# Minibinder design review: a Lacticaseibacillus uracil-DNA glycosylase-like protein

The target was a uracil-DNA glycosylase-like domain-containing protein from Lacticaseibacillus, possibly just one domain of it.

Target sequence: MRQPIPNTQGFLAGFGNPKPRLILVGEAPGETELTSHRPFSGRAGAKLALMLDVLGLTRADVFITVSFPRRPIRLNEKTQRVVNRPPTANEILADADLLDCELSRLPQVPLLLMGNTAINRLYQGRVSDYAGQIIHHTLKHKRDQQLMFTGAVRTFAVCAHPAALLYRKQTEQATLAQLSAIKAQLLEDFA

Starting binder: RFNLDLEDFMYKDREEKIDEIEELIKKYAPDSKELQKIFKKLKKSDEDDFIDLLFKIVNGLYELQ

The predicted pose of the binder on its target:
Amino acid sequence: MRQPIPNTQGFLAGFGNPKPRLILVGEAPGETELTSHRPFSGRAGAKLALMLDVLGLTRADVFITVSFPRRPIRLNEKTQRVVNRPPTANEILADADLLDCELSRLPQVPLLLMGNTAINRLYQGRVSDYAGQIIHHTLKHKRDQQLMFTGAVRTFAVCAHPAALLYRKQTEQATLAQLSAIKAQLLEDFA
Amino acid sequence: RFNLDLEDFMYKDREEKIDEIEELIKKYAPDSKELQKIFKKLKKSDEDDFIDLLFKIVNGLYELQ
Repeated sequence: MRQPIPNTQGFLAGFGNPKPRLILVGEAPGETELTSHRPFSGRAGAKLALMLDVLGLTRADVFITVSFPRRPIRLNEKTQRVVNRPPTANEILADADLLDCELSRLPQVPLLLMGNTAINRLYQGRVSDYAGQIIHHTLKHKRDQQLMFTGAVRTFAVCAHPAALLYRKQTEQATLAQLSAIKAQLLEDFA
Repeated sequence: RFNLDLEDFMYKDREEKIDEIEELIKKYAPDSKELQKIFKKLKKSDEDDFIDLLFKIVNGLYELQ
């Protein structure tokens, strides 16, 4: 049984095809995802569908997981409402074993890291540093109570988080173009 | 120069998004009656219309650069 983490709600493990063509890694579940028990429910889910379509994939082809499997929350003192926040580095580390386990079961599958939290969980830098690139590198895994680059070299790409596509046309257009450009190399055996 | 950090913005709640958009319009497009009109609609909108109106304001701010 996992220990509770303060100022978080719920728990959502990865979901999808057990033999996927691609692993998608997001940030953390929101309220909608906890209710539906599926990553990327709601409005961001429609944007994810567009991204997968450009890659020639559907949700049936992928495994979808998150950098932190709980909803990080804070109180908006003005409204007294519970609202989302990004997970902290310590929170991510505390639950890191789930993502490490999920990835260890799929060692040959390429990854798409969606948003800055996923990039910092598994690699380094920001989406803008690597968008449109294919990266061949080890990933960060939990070792000795810290995240360290270790294990086998993996193949992955990075892009904006699907929710970021909701607010700016250029961000959506750029993201879809970037995925189209890397599709063949990222999915090598895609036909 | 106007820029919105979408990774940060997407995790703000409704009231926080409204407050930030108001500040951005005042700073980067204070004379835009069109954006002020859309902003008034934004504050009264339901969840479905809220995202569409945000989209219009954000893209309008970028276009005025």

Every structure and every effect on binding described here was computed, not measured.

## 1. Val58→Ile

Val58→Ile was compared with the starting binder, the first reference. Predicted verdict: neutral. In binder helix 4, valine only grazed target Tyr167, whereas the larger isoleucine rested against it. The closer fit brought no evident benefit, and the reference stood.

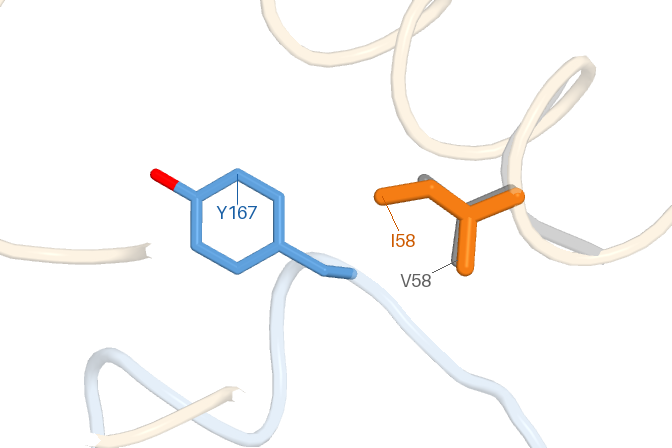
Val58→Ile beside target Tyr167, with the old side chain gray, the new one orange and the target blue. Here and below, any dashes link polar atoms that lie close in one sampled model; the text goes by what most predictions agree on, which may be fewer bonds.

## 2. Glu15→Arg, Ile51→Val, Tyr62→Gln

Together, Glu15→Arg, Ile51→Val and Tyr62→Gln were predicted to impair binding severely. In the reference, Glu15 in helix 2 lay against target Thr79. In helix 4, Ile51 met target Arg43 and Tyr167, and Tyr62 met target Arg168. The mutant could not be placed reliably on the target, so neither its contacts nor the responsible swap could be identified. It was dropped.

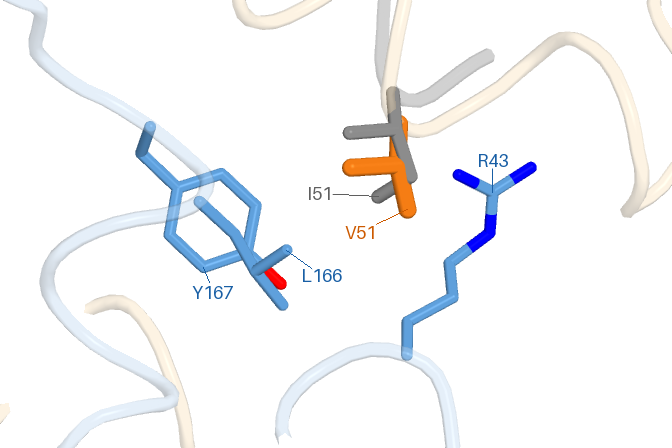
Ile51→Val with target Arg43, Leu166 and Tyr167.

## 3. Phe2→Leu

The computed call for Phe2→Leu was that binding went up. Neither side chain at this loop position near the binder's N-terminus made lasting contact with the target, so the contacts did not explain the gain. This mutant became the reference.

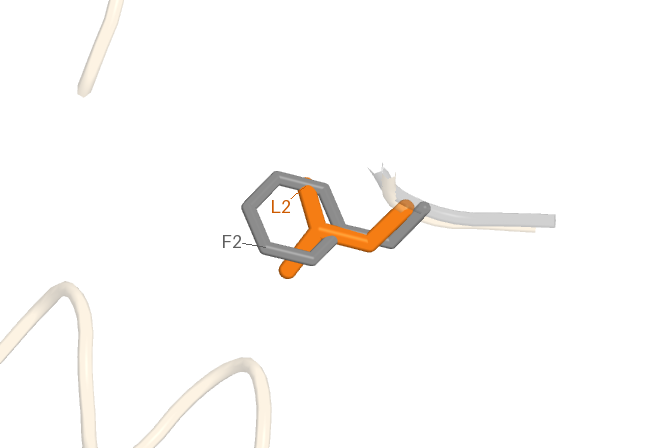
Phe2→Leu, with no target residue close enough to draw.

## 4. Leu4→Ile, Phe55→Ser, Asn59→Asp

Leu4→Ile, Phe55→Ser and Asn59→Asp amounted to a predicted upgrade to binding. Loop position 4 stayed clear of the target. In helix 4, Phe55 had spanned target Tyr167, Arg168 and Lys169, while the small serine touched only Tyr167. Asn59 had hydrogen-bonded to the target backbone at Tyr167 and Lys169; aspartate kept only the Lys169 bond.

Elsewhere, binder Leu6 reached target Arg168, binder Tyr11 gained a backbone hydrogen bond to target Arg74, and binder Glu47 formed a salt bridge with target Arg43. A few contacts disappeared, including binder Lys17's hydrogen bond to target Tyr167. Removing the bulky ring may have let the binder settle differently, and an acid may have suited this basic patch, but no swap was isolated. All three entered the reference.

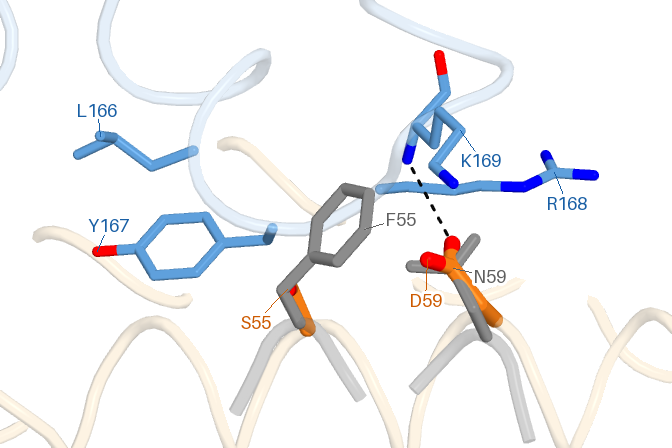
Phe55→Ser and Asn59→Asp with target Leu166, Tyr167, Arg168 and Lys169.

## 5. Asp13→Glu, Glu15→Asp, Ser55→Thr

Given Asp13→Glu, Glu15→Asp and Ser55→Thr, the binder was expected to bind far worse. At loop position 13, glutamate kept the hydrogen bonds to target Asn76 and Thr79 and added a salt bridge to target Arg81. The shorter Asp15 traded packing on target Thr79 for a hydrogen bond to Asn76. Thr55 added a hydrogen bond to the backbone of target Leu166.

These additions looked favorable, but binder Glu7 also ended up near target Glu27. Repulsion between the two acids may have contributed to the loss. The reference was retained.

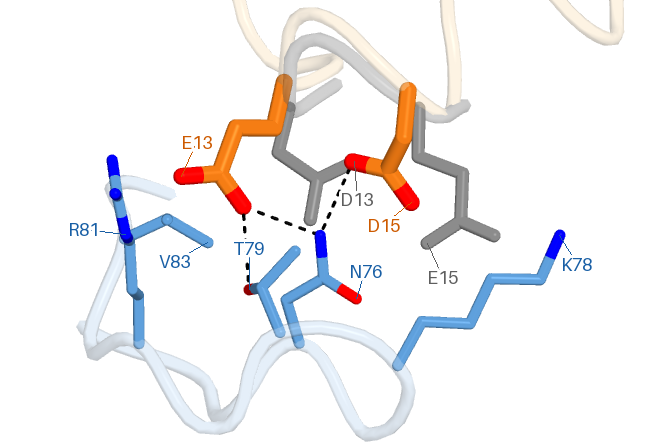
Asp13→Glu and Glu15→Asp with target Asn76, Lys78, Thr79, Arg81 and Val83.

## 6. Met10→Gln, Ile51→Phe, Ser55→Glu

Following Met10→Gln, Ile51→Phe and Ser55→Glu, the complex showed weaker predicted binding. In helix 1, Met10 had nestled against target Glu27, His161 and Ala163. The polar glutamine hydrogen-bonded to Glu27 but lost His161. Phe51 lost isoleucine's contact with target Leu166, while Glu55 still touched target Tyr167. The binder's Glu47 salt bridge also broke. Poorer nonpolar packing was a plausible cause, though no single swap could be blamed. None was kept.

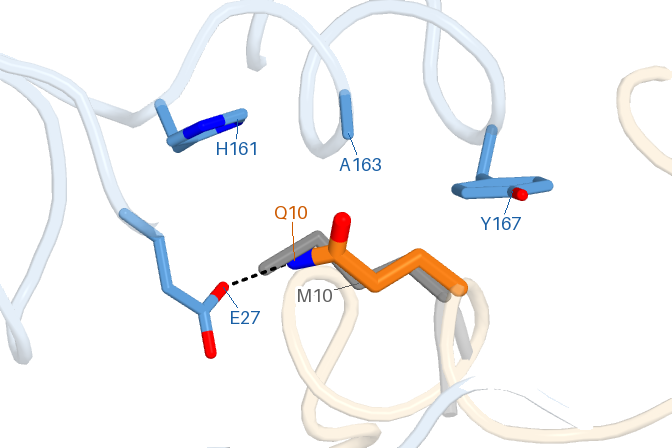
Met10→Gln with target Glu27, His161, Ala163 and Tyr167.

## 7. Asp48→Lys

Asp48→Lys was assessed next. Predicted verdict: neutral. Asp48, in the loop before helix 4, had formed a salt bridge with target Arg43. Lysine hardly reached that arginine, and binder Glu47's bridge to it vanished too. Losing both at no clear cost suggested that this charge pairing mattered little. The reference stayed.

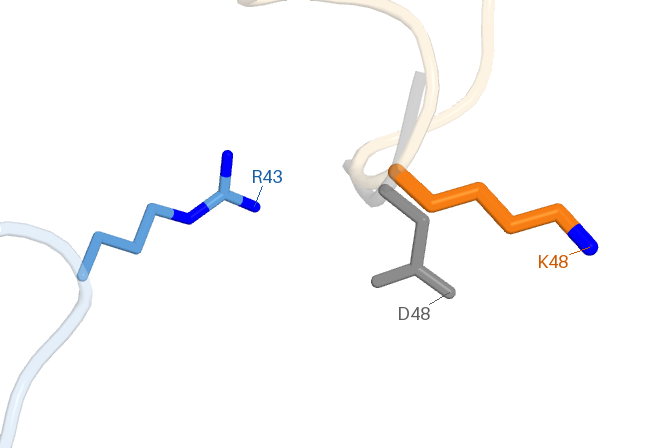
Asp48→Lys with target Arg43.

## 8. Glu20→Lys, Val58→Ile, Asp59→Asn

Glu20→Lys, Val58→Ile and Asp59→Asn together made little difference to predicted binding. Position 20 in helix 2 stayed off the target. Ile58 added target Tyr167 to valine's contact with Arg168, and Asn59 kept the hydrogen bond to the backbone of target Lys169. Binder Asp52 replaced Glu47 as a partner of target Arg43, and binder Ser55 bonded to the Tyr167 backbone. The swaps could have been individually neutral or mutually cancelling. The mutant was not adopted.

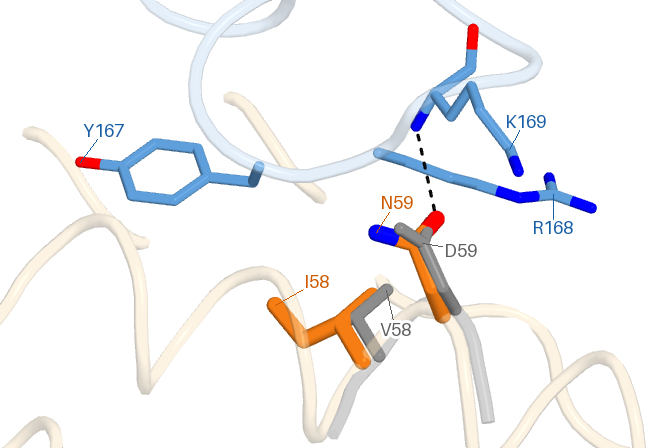
Asp59→Asn and Val58→Ile with target Tyr167, Arg168 and Lys169.

## 9. Glu16→Ser

For Glu16→Ser, the prediction was that binding went down. In helix 2, Glu16 had formed a salt bridge with target Arg74. The short, uncharged serine hydrogen-bonded to target Asn76 instead, and binder Tyr11 lost its backbone bond to Arg74. A new bridge from binder Asp19 to target Lys78 did not compensate. The long acid probably held Arg74 in place, and it remained in the reference.

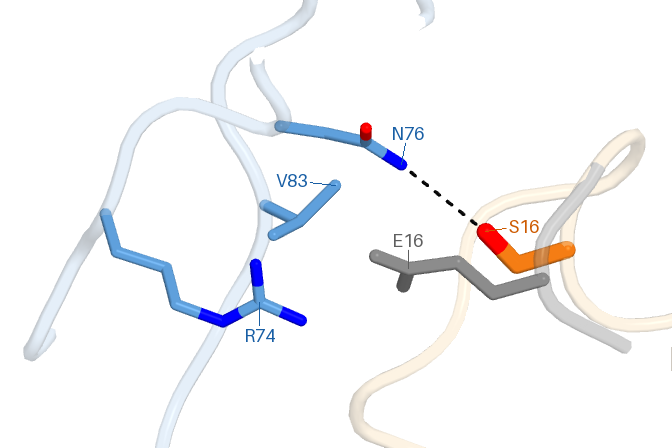
Glu16→Ser with target Arg74, Asn76 and Val83.

## 10. Ile51→Trp

Ile51→Trp came out as a large downgrade to modelled binding. Tryptophan touched the same target residues as isoleucine, namely Arg43, Leu166 and Tyr167, so lost partners did not explain the drop. The rigid ring may have fitted poorly in a space suited to a branched aliphatic side chain. Ile51 was retained.

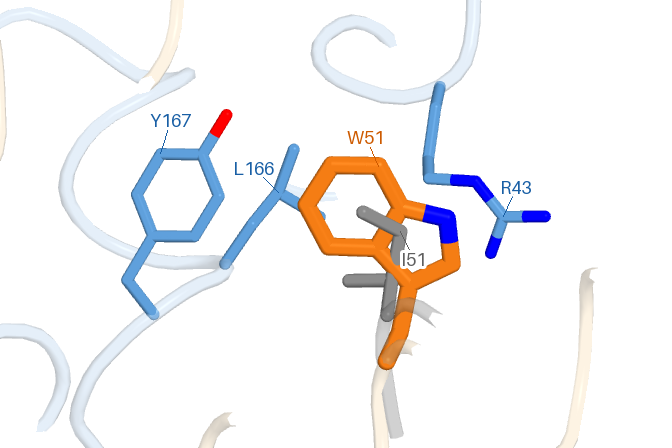
Ile51→Trp with target Arg43, Leu166 and Tyr167.

## 11. Arg14→Asn

With Arg14→Asn, the binder was expected to bind no differently. Neither residue at this helix 2 position engaged the target consistently. Binder Glu47 again lost its bridge to target Arg43 without apparent penalty. The reference was unchanged.

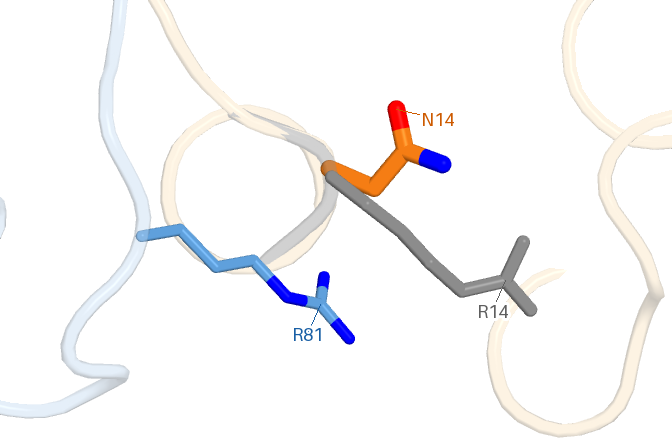
Arg14→Asn near target Arg81.

## 12. Met10→Thr

After Met10→Thr, the complex showed weaker computed binding. Threonine kept target Ala163 and picked up Tyr167, but gave up Glu27 and His161; the binder's Glu47 bridge was also absent. Glutamine had likewise lost His161 in mutant 6, suggesting that this site needed methionine's long, flexible, nonpolar chain. Met10 stayed.

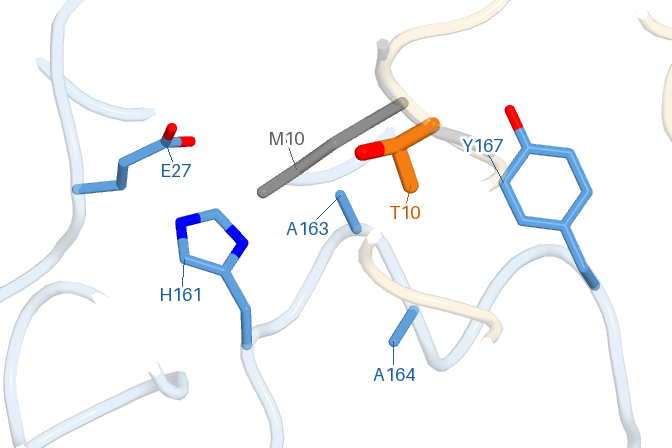
Met10→Thr with target Glu27, His161, Ala163, Ala164 and Tyr167.

## 13. Val58→Ile

Val58→Ile was tried alone on the current reference. Predicted verdict: neutral. Isoleucine touched target Tyr167 as well as Arg168, while binder Glu7 lost a hydrogen bond to target Asn116 and the Glu47 bridge lapsed. As in mutant 1, the extra carbon seemed tolerated but unrewarded. Valine was kept.

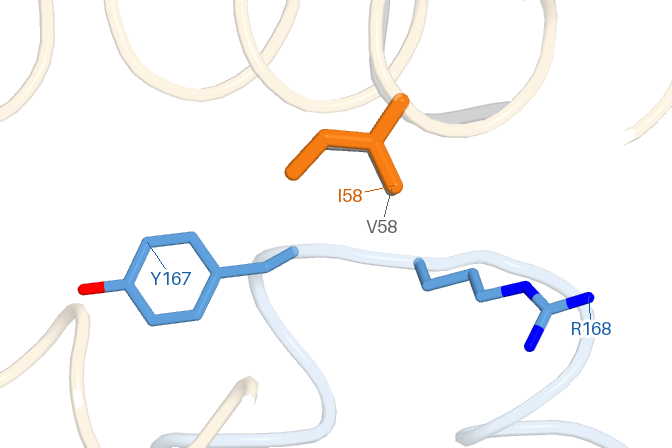
Val58→Ile with target Tyr167 and Arg168.

## 14. Glu20→Lys

On its own, Glu20→Lys was predicted to improve binding. Neither side chain held a contact with the target. Nearby, binder Lys17 came to lie against target Tyr167, while binder Glu7 lost a hydrogen bond to target Asn116. The Lys17 contact had also appeared in neutral and weaker mutants, so it did not account for the gain. The charge reversal may have acted within the binder's acid-rich helix 2, with its benefit offset by the companion swaps in mutant 8. This mutant became the reference.

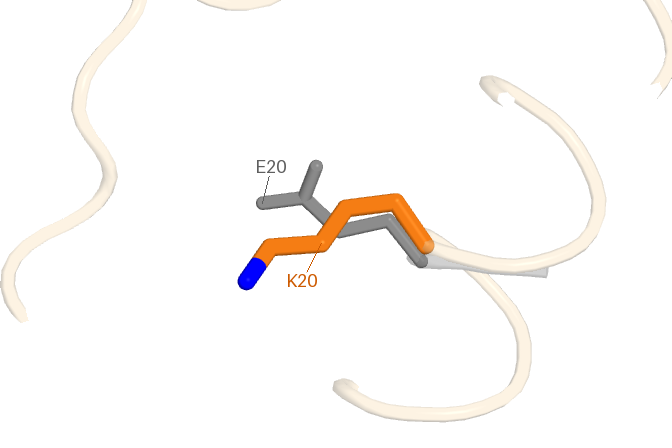
Glu20→Lys, with no target residue within drawing range.

## 15. Phe9→Leu, Glu15→Tyr, Lys17→Glu

The computed call on Phe9→Leu, Glu15→Tyr and Lys17→Glu was that binding fell sharply. Leu9 in helix 1 still touched target Tyr167, but without an aromatic ring. Tyr15 still lay on target Thr79, and Glu17 hydrogen-bonded to Tyr167 instead of packing against it. Binder Ile51 lost Tyr167, and binder Asp13 lost its bond to Thr79. Loosened packing around the target tyrosine was one possible cause, though the swaps were not separated. The reference stood.

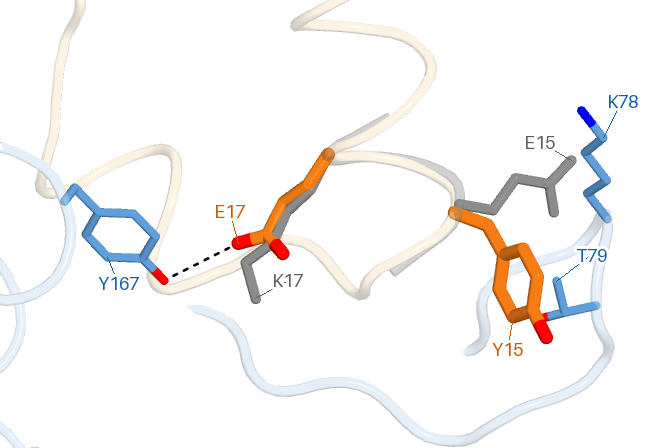
Glu15→Tyr and Lys17→Glu with target Lys78, Thr79 and Tyr167.

## 16. Lys37→Glu

Lys37→Glu counted as a neutral swap for predicted binding. This helix 3 position had no lasting target contact with either charge, which fitted the flat result. The swap was not carried forward.

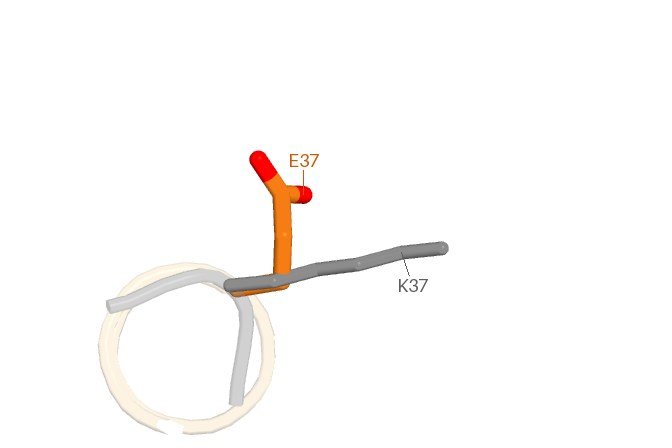
Lys37→Glu, with no target residue near enough to show.

## The resulting design

Mutant 14 was the best overall, carrying Phe2→Leu, Leu4→Ile, Glu20→Lys, Phe55→Ser and Asn59→Asp. It was predicted to bind far better than the starting binder, with a confidently modelled interface.

Final binder: RLNIDLEDFMYKDREEKIDKIEELIKKYAPDSKELQKIFKKLKKSDEDDFIDLLSKIVDGLYELQ

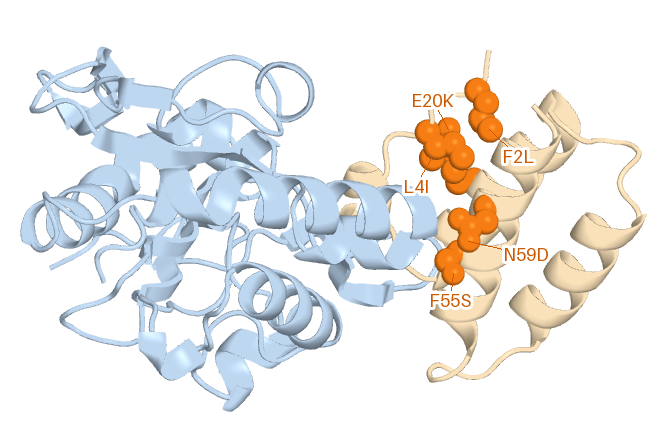
The whole final complex, with the target pale blue, the binder pale orange and side chains differing from the start as orange spheres.

## What the predictions favored on this target

Target Tyr167 was the hub, surrounded by binder Phe9, Lys17, Ile51, Leu54 and Ser55. Beside it, binder Leu6, Val58 and Tyr62 lay against target Arg168, and binder Asp59 bonded to the Lys169 backbone. Binder Glu7 met target Gly115 and Asn116, and binder Tyr11 hydrogen-bonded to target Glu27, although neither was varied.

Single swaps gave the clearest preferences: a long nonpolar side chain at binder position 10 for target His161 and Ala163, a long acid at 16 for target Arg74, and isoleucine over a bulky ring at 51. Lys20 and Leu2 were also favored despite lying off the interface. Small Ser55, acidic Asp59, and Asp13 and Glu15 near target Thr79 had support only from combined swaps. Position 58 accepted valine or isoleucine.

The predictions argued against shortening Met10 or Glu16, enlarging Ile51 and, more tentatively, bringing binder Glu7 close to target Glu27. Salt bridges to target Arg43 appeared dispensable, and extra polar contacts alone were a poor guide to predicted binding.